# Designing a minibinder against phosphocarrier protein HPr

The starting design is an 82-residue minibinder that rests an N-terminal loop and two helices against the phosphocarrier protein HPr from Chlamydiales.

Target sequence: MKKFSFAVTVTSPQGLHTRPATFIVKLLKGFSSTVTFTFNGETVNAKSVMNILLLAADQNSKIEVTVEGSDADLLKESLIKVFEQGFMERCNGG

Starting design: SDDDDEAVGLSAGQKLSPRARRRFYESAQYNYRLVERTIARLKRQLGEAGSKADRKEIRDKIRNNYKKLKGLRDFMRALRAQ

Structure prediction before any mutation:
Amino acid sequence: MKKFSFAVTVTSPQGLHTRPATFIVKLLKGFSSTVTFTFNGETVNAKSVMNILLLAADQNSKIEVTVEGSDADLLKESLIKVFEQGFMERCNGG
Amino acid sequence: SDDDDEAVGLSAGQKLSPRARRRFYESAQYNYRLVERTIARLKRQLGEAGSKADRKEIRDKIRNNYKKLKGLRDFMRALRAQ
């Protein structure tokens, strides 16, 4: 099993509010790996909408992500893409 | 949980079931009160802190906790607007 950490940056102008939080949880629930977000000294299980909201991460916040599991590499790739694309809030998604 | 699975639908414009909406709303209310208690504790600690560095750290924590309250209020409003 692989375990590692990486960082993502919140690009959404309103931070990790309801829509990005639910989008992230939907994505992460498709993976068997465990995943935590750490911000401002608080670490939470990221597969919970309430936990993501309670981070109170604003735009430009840097979140440390720790993943562990057999699909951790795929989880990382997918999560980075979602953070880079801004959770599709302002995009009609093509 | 099933509630978190349904909450994912908010990003796609779907409405939550009444059960999931109620449970998320209750969870938000509970956490709101916990954050309020944390802010009250931090304010007492601020009044007792001696050093400039300690006071700044406590004020930053208070500010971050107020951001949590705002996020929880916005979430509860979104749940009611369904």

The binder's N31, L72 and F75 cover a hydrophobic patch formed by target M50, L53 and L54. Binder K67 and K68 form salt bridges with target D58 and E42, respectively, while the loop lies along target T22, F23 and K26. All structures and effects on binding here come from computation, not experiment.

Each step mutates the incumbent, the best binder so far.

## Step 1

Problem: V8 packs on target K26 and S11 on target F23, while E48 and R55 lack steady contacts. What do V8N, S11K, E48R and R55K do together?

Solution: The variant badly underperforms in silico and has no reliable pose. The loop mutations are the likelier culprits, since they alter existing contacts, but neither is isolated.

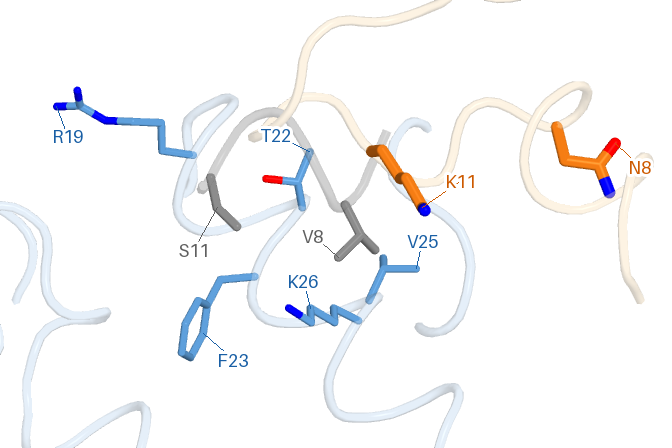
S11K and V8N, overlaid on the earlier pose near target T22, F23 and K26, with old side chains gray, new ones orange and target residues blue. These views use one predicted model apiece and draw its polar contacts as dashes; the description keeps to bonds found in a majority of the models.

## Step 2

Problem: V8 leans on target K26. How does V8A fare?

Solution: Binding is less likely, by the model. Alanine still reaches K26 but probably covers less of the lysine's hydrocarbon stem.

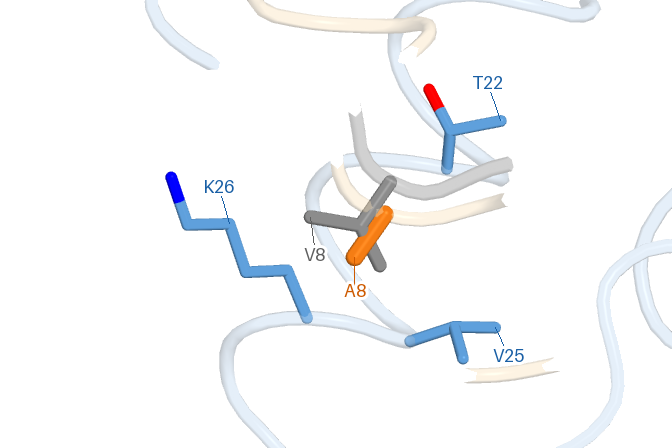
V8A beside target T22, V25 and K26.

## Step 3

Problem: F75 sits against target T18, M50 and L53. What follows from F75W?

Solution: The mutation is predicted to destabilize the complex severely. No dependable pose emerges, perhaps because the larger indole does not fit.

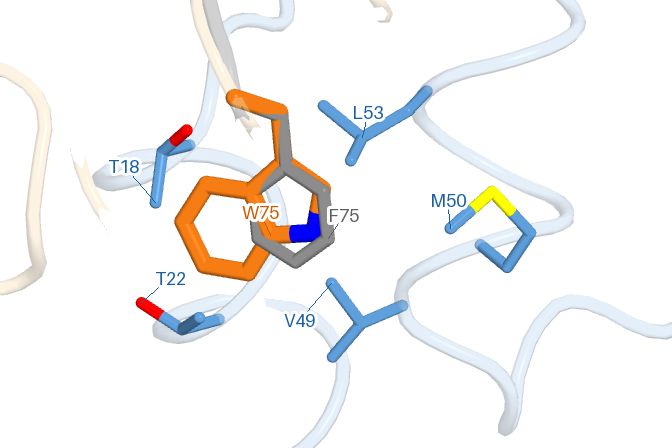
F75W, overlaid on the earlier pose near target T18, M50 and L53.

## Step 4

Problem: D4 hydrogen-bonds to the target's V49 backbone, L10 touches target T22, K67 pairs with target D58, and F75 covers the hydrophobic patch. What about D4W, L10I, K67R and F75V?

Solution: By the model, this variant is far less likely to bind, and its placement is uncertain. Removing the ring at 75 may contribute, though the effects cannot be separated.

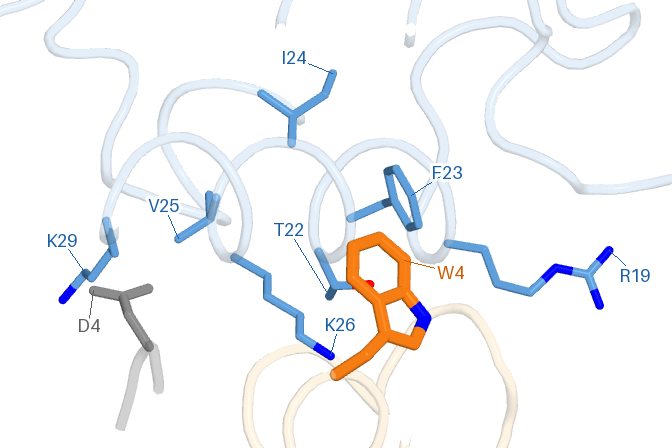
D4W, overlaid on the earlier pose near target V25, K26 and K29.

## Step 5

Problem: S27 grazes target M50, while D4, K67 and F75 hold the contacts just described. How do D4Y, S27G, K67E and F75Y perform?

Solution: They underperform heavily in silico, leaving no credible pose. Possible causes include glutamate repelling target D58, glycine loosening helix 1, and a hydroxyl entering a nonpolar site.

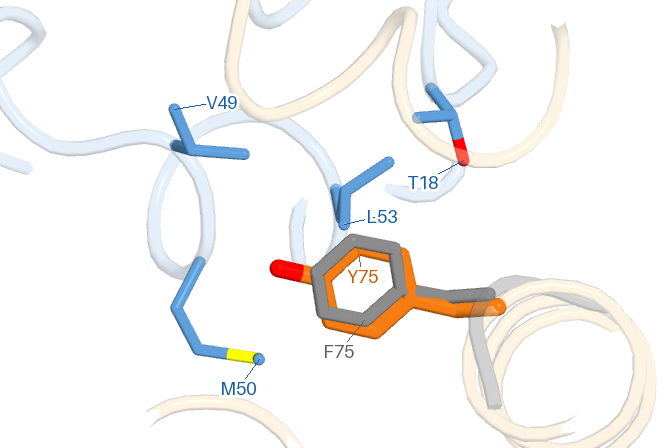
F75Y, overlaid on the earlier pose near target T18, M50 and L53.

## Step 6

Problem: S1, at the binder's tip, has no lasting target contact. Does S1P matter?

Solution: It underperforms in silico. Proline makes no steady contact either, so the contacts do not explain the result.

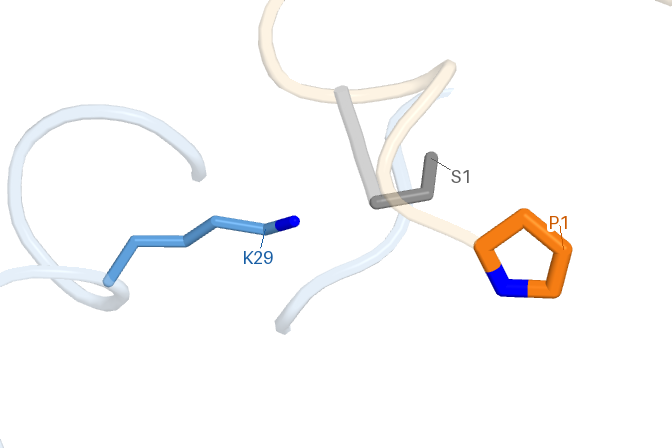
S1P with target K29.

## Step 7

Problem: V8 and L10 rest on target K26 and T22, respectively. What happens with V8L and L10E?

Solution: The pair is predicted to destabilize the complex, and the pose is unresolved. A charge at 10 may spoil nonpolar packing, though the leucine at 8 could also contribute.

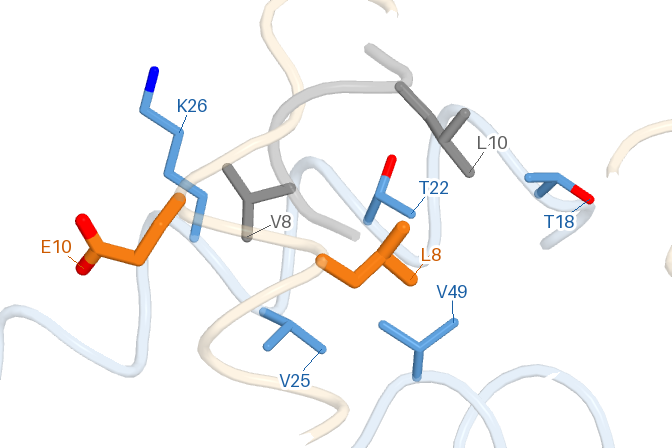
V8L and L10E, overlaid on the earlier pose near target T22 and K26.

## Step 8

Problem: S27, in helix 1, only brushes target M50. What does S27E do?

Solution: It outperforms the incumbent in silico and is carried forward. E27 packs on M50, probably because its longer side chain brings methylene groups within reach.

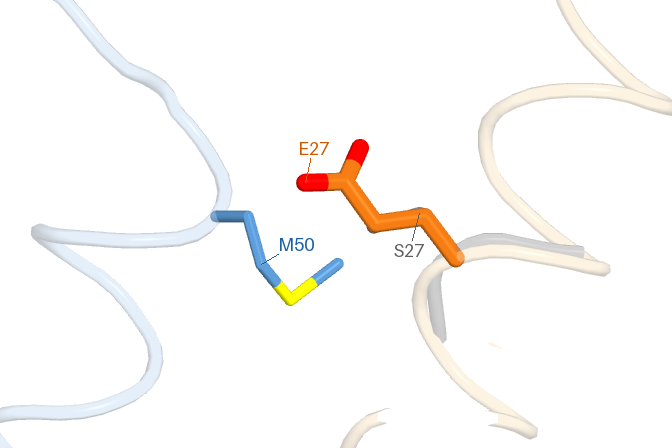
S27E beside target M50.

## Step 9

Problem: Loop residue A12 has no steady partner on the target. How does A12P fare?

Solution: The model rates binding less likely. P12 meets target R19, but D4 loses its hydrogen bond, and L10 and S11 leave target T22. The rigid proline seems to redirect the loop.

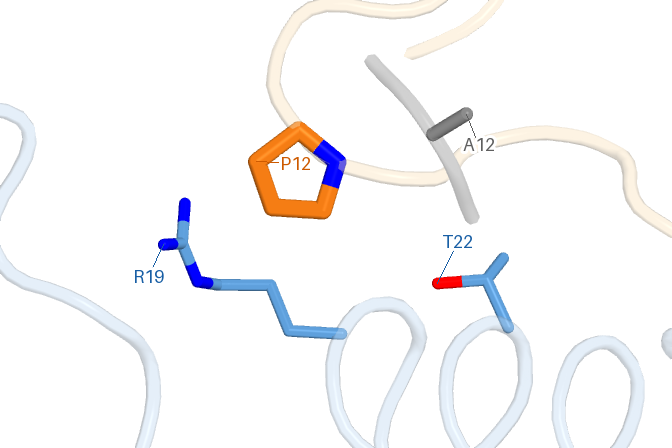
A12P near target R19 and T22, with the old binder overlaid on the new pose.

## Step 10

Problem: F75, in helix 2, contacts target T18, M50 and L53. What is the effect of F75T?

Solution: Strong destabilization is predicted. T75 hydrogen-bonds to T18 but gives up the ring's packing. Binder F24 settles on target V49 and M50, S11 moves from target F23 to R19, and D4 and L10 lose their contacts. The gains apparently cannot replace a large nonpolar surface.

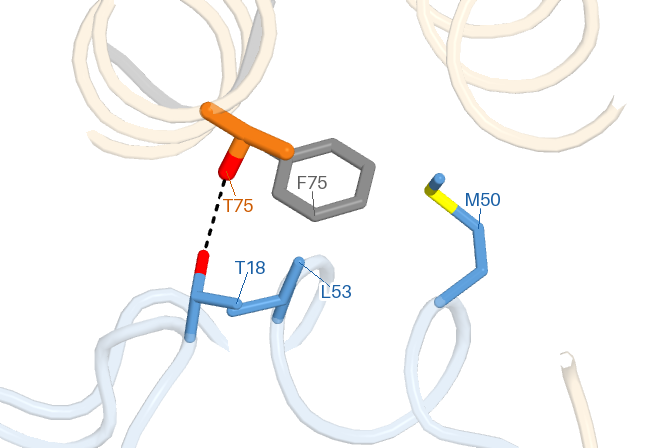
F75T beside target T18, M50 and L53.

## Step 11

Problem: N31, in helix 1, lies on target M50 and L54. What does N31P bring?

Solution: Binding becomes far less likely, by the model, with no trustworthy pose. Proline lacks a backbone amide hydrogen and probably distorts the helix.

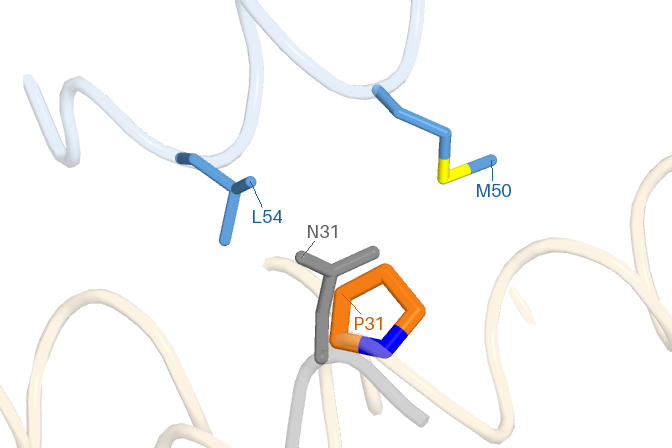
N31P beside target M50 and L54.

## Step 12

Problem: Neither D2 in the loop nor G71 in helix 2 steadily touches the target. How do D2E and G71R perform?

Solution: They are predicted to stabilize the complex, and both join the incumbent. R71 hydrogen-bonds to the backbones of target Q14 and A57, packs on H17 and forms a salt bridge with D58. E2 stays unengaged, so arginine's reach and charge are the likelier explanation, although it is not tested alone.

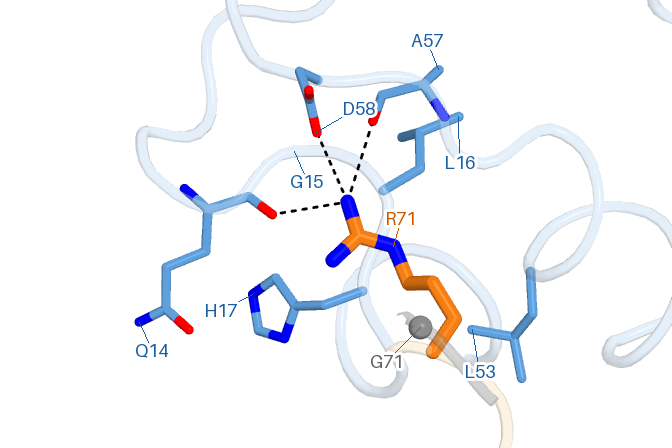
G71R among target Q14, H17, A57 and D58.

## Step 13

Problem: F75 still spans target T18, M50 and L53. What happens with F75L?

Solution: The variant underperforms in silico. Leucine keeps only L53. Binder F24 picks up target V49 and M50, while S1 loses a backbone hydrogen bond it makes to target K29 in the incumbent. Leucine seems to preserve part of the ring's hydrophobic role without matching its breadth.

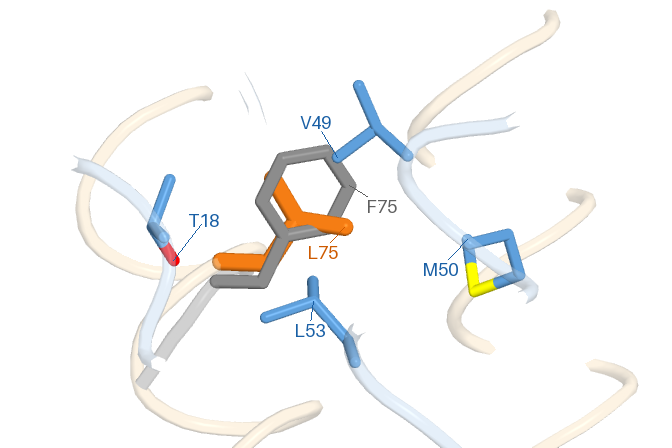
F75L beside target T18, V49, M50 and L53.

## Step 14

Problem: D4 bonds to the target's V49 backbone, and N31 touches target M50 and L54. What do D4E and N31F do?

Solution: By the model, they make binding less likely. F31 keeps the same partners, E4 has no steady contact, and S1 and V8 lose target K29 and K26. The loosened loop may outweigh anything the ring adds.

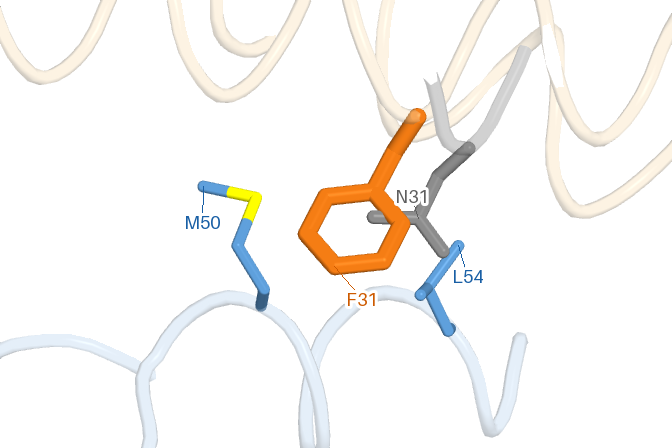
N31F beside target M50 and L54.

## Step 15

Problem: L10 skims target T18 and T22, F24 skims target M50, and N64 skims target N40, L55 and A56. K68 pairs with target E42 and packs on L54. What about L10R, F24N, N64S and K68Y?

Solution: The set underperforms by a wide margin in silico and cannot be placed reliably. Removing the K68 salt bridge is one plausible cause.

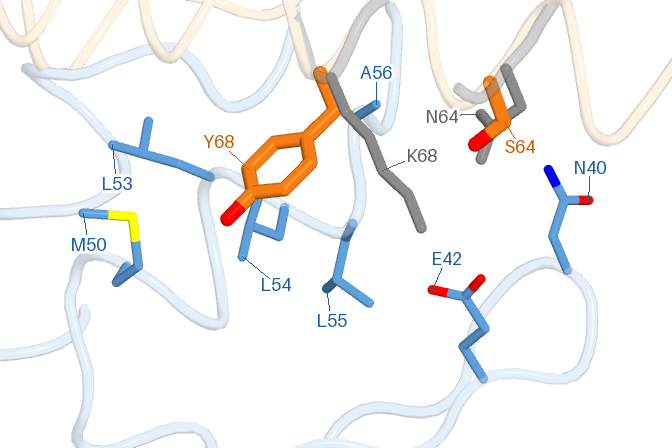
K68Y and N64S, overlaid on the earlier pose near target N40, E42, L54 and L55.

## Step 16

Problem: D5 forms a salt bridge with target K29, A7 grazes target T22 and V49, and L10 and N64 make the light contacts just described. How do D5E, A7H, L10F and N64Y fare?

Solution: The variant is more likely to bind, by the model, and becomes the incumbent. F10 packs on target T18 and T22. Y64 packs on target N40, E42, L55 and A56 and hydrogen-bonds to the L55 backbone. The pose shifts: E5 disengages, H7 just reaches target R19, S1 and D4 lose their hydrogen bonds, and V8 leaves target V25. The new rings plausibly repay these losses, but neither can be credited alone.

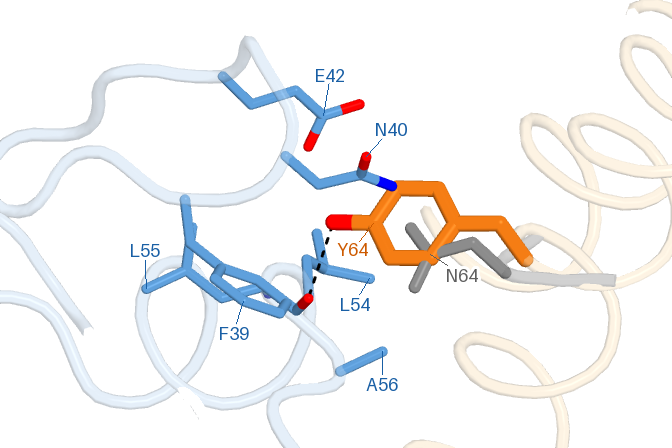
N64Y among target N40, E42, L55 and A56.

## Step 17

Problem: E5 has no steady partner, H7 brushes target R19, V35 brushes target L54, and K68 engages target E42 and L54. What follows from E5R, H7A, V35L and K68P?

Solution: They are predicted to destabilize the complex greatly, and no clear pose remains. K68P is the leading suspect, since it removes a salt bridge and may kink helix 2.

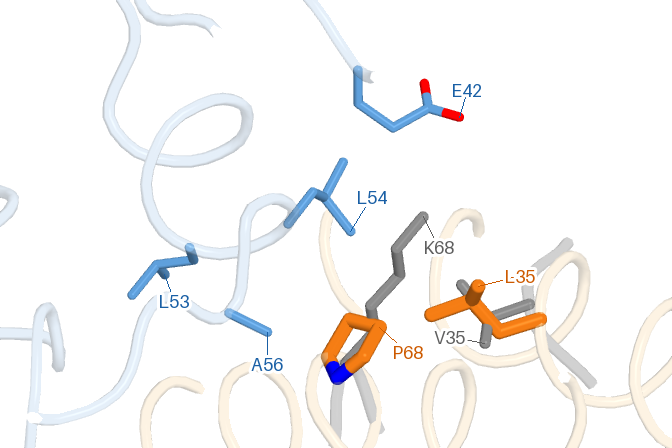
K68P and V35L near target E42 and L54.

## The final design

The best design comes from step 16 and carries D2E, D5E, A7H, L10F, S27E, N64Y and G71R. It far outperforms the start in silico, with a confidently predicted interface.

Final sequence: SEDDEEHVGFSAGQKLSPRARRRFYEEAQYNYRLVERTIARLKRQLGEAGSKADRKEIRDKIRYNYKKLKRLRDFMRALRAQ

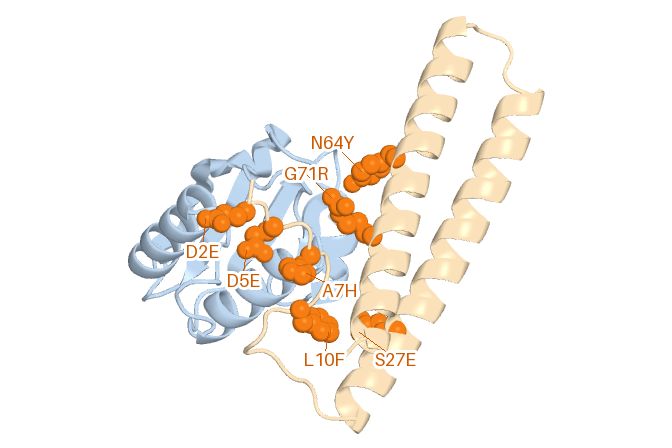
The final complex, with the target pale blue, the binder pale orange and side chains that differ from the start as orange spheres.

## What this target wants

The predictions favor close packing over target M50, L53 and L54, supplied by binder E27, N31, L72 and F75. Phenylalanine is preferred at 75: leucine falls short, and tryptophan and threonine fall far short.

Around that patch, they favor long, positive side chains, with binder K67 and R71 at target D58 and binder K68 at target E42. R71 also reaches the target's backbone. Aromatic F10 and Y64 extend the interface, though their support comes from a combined change.

The predictions disfavor proline at binder positions 1, 12 and especially 31, as well as shrinking V8 to alanine. Combinations that remove the positive charge at 67 or 68 also fare poorly in the model.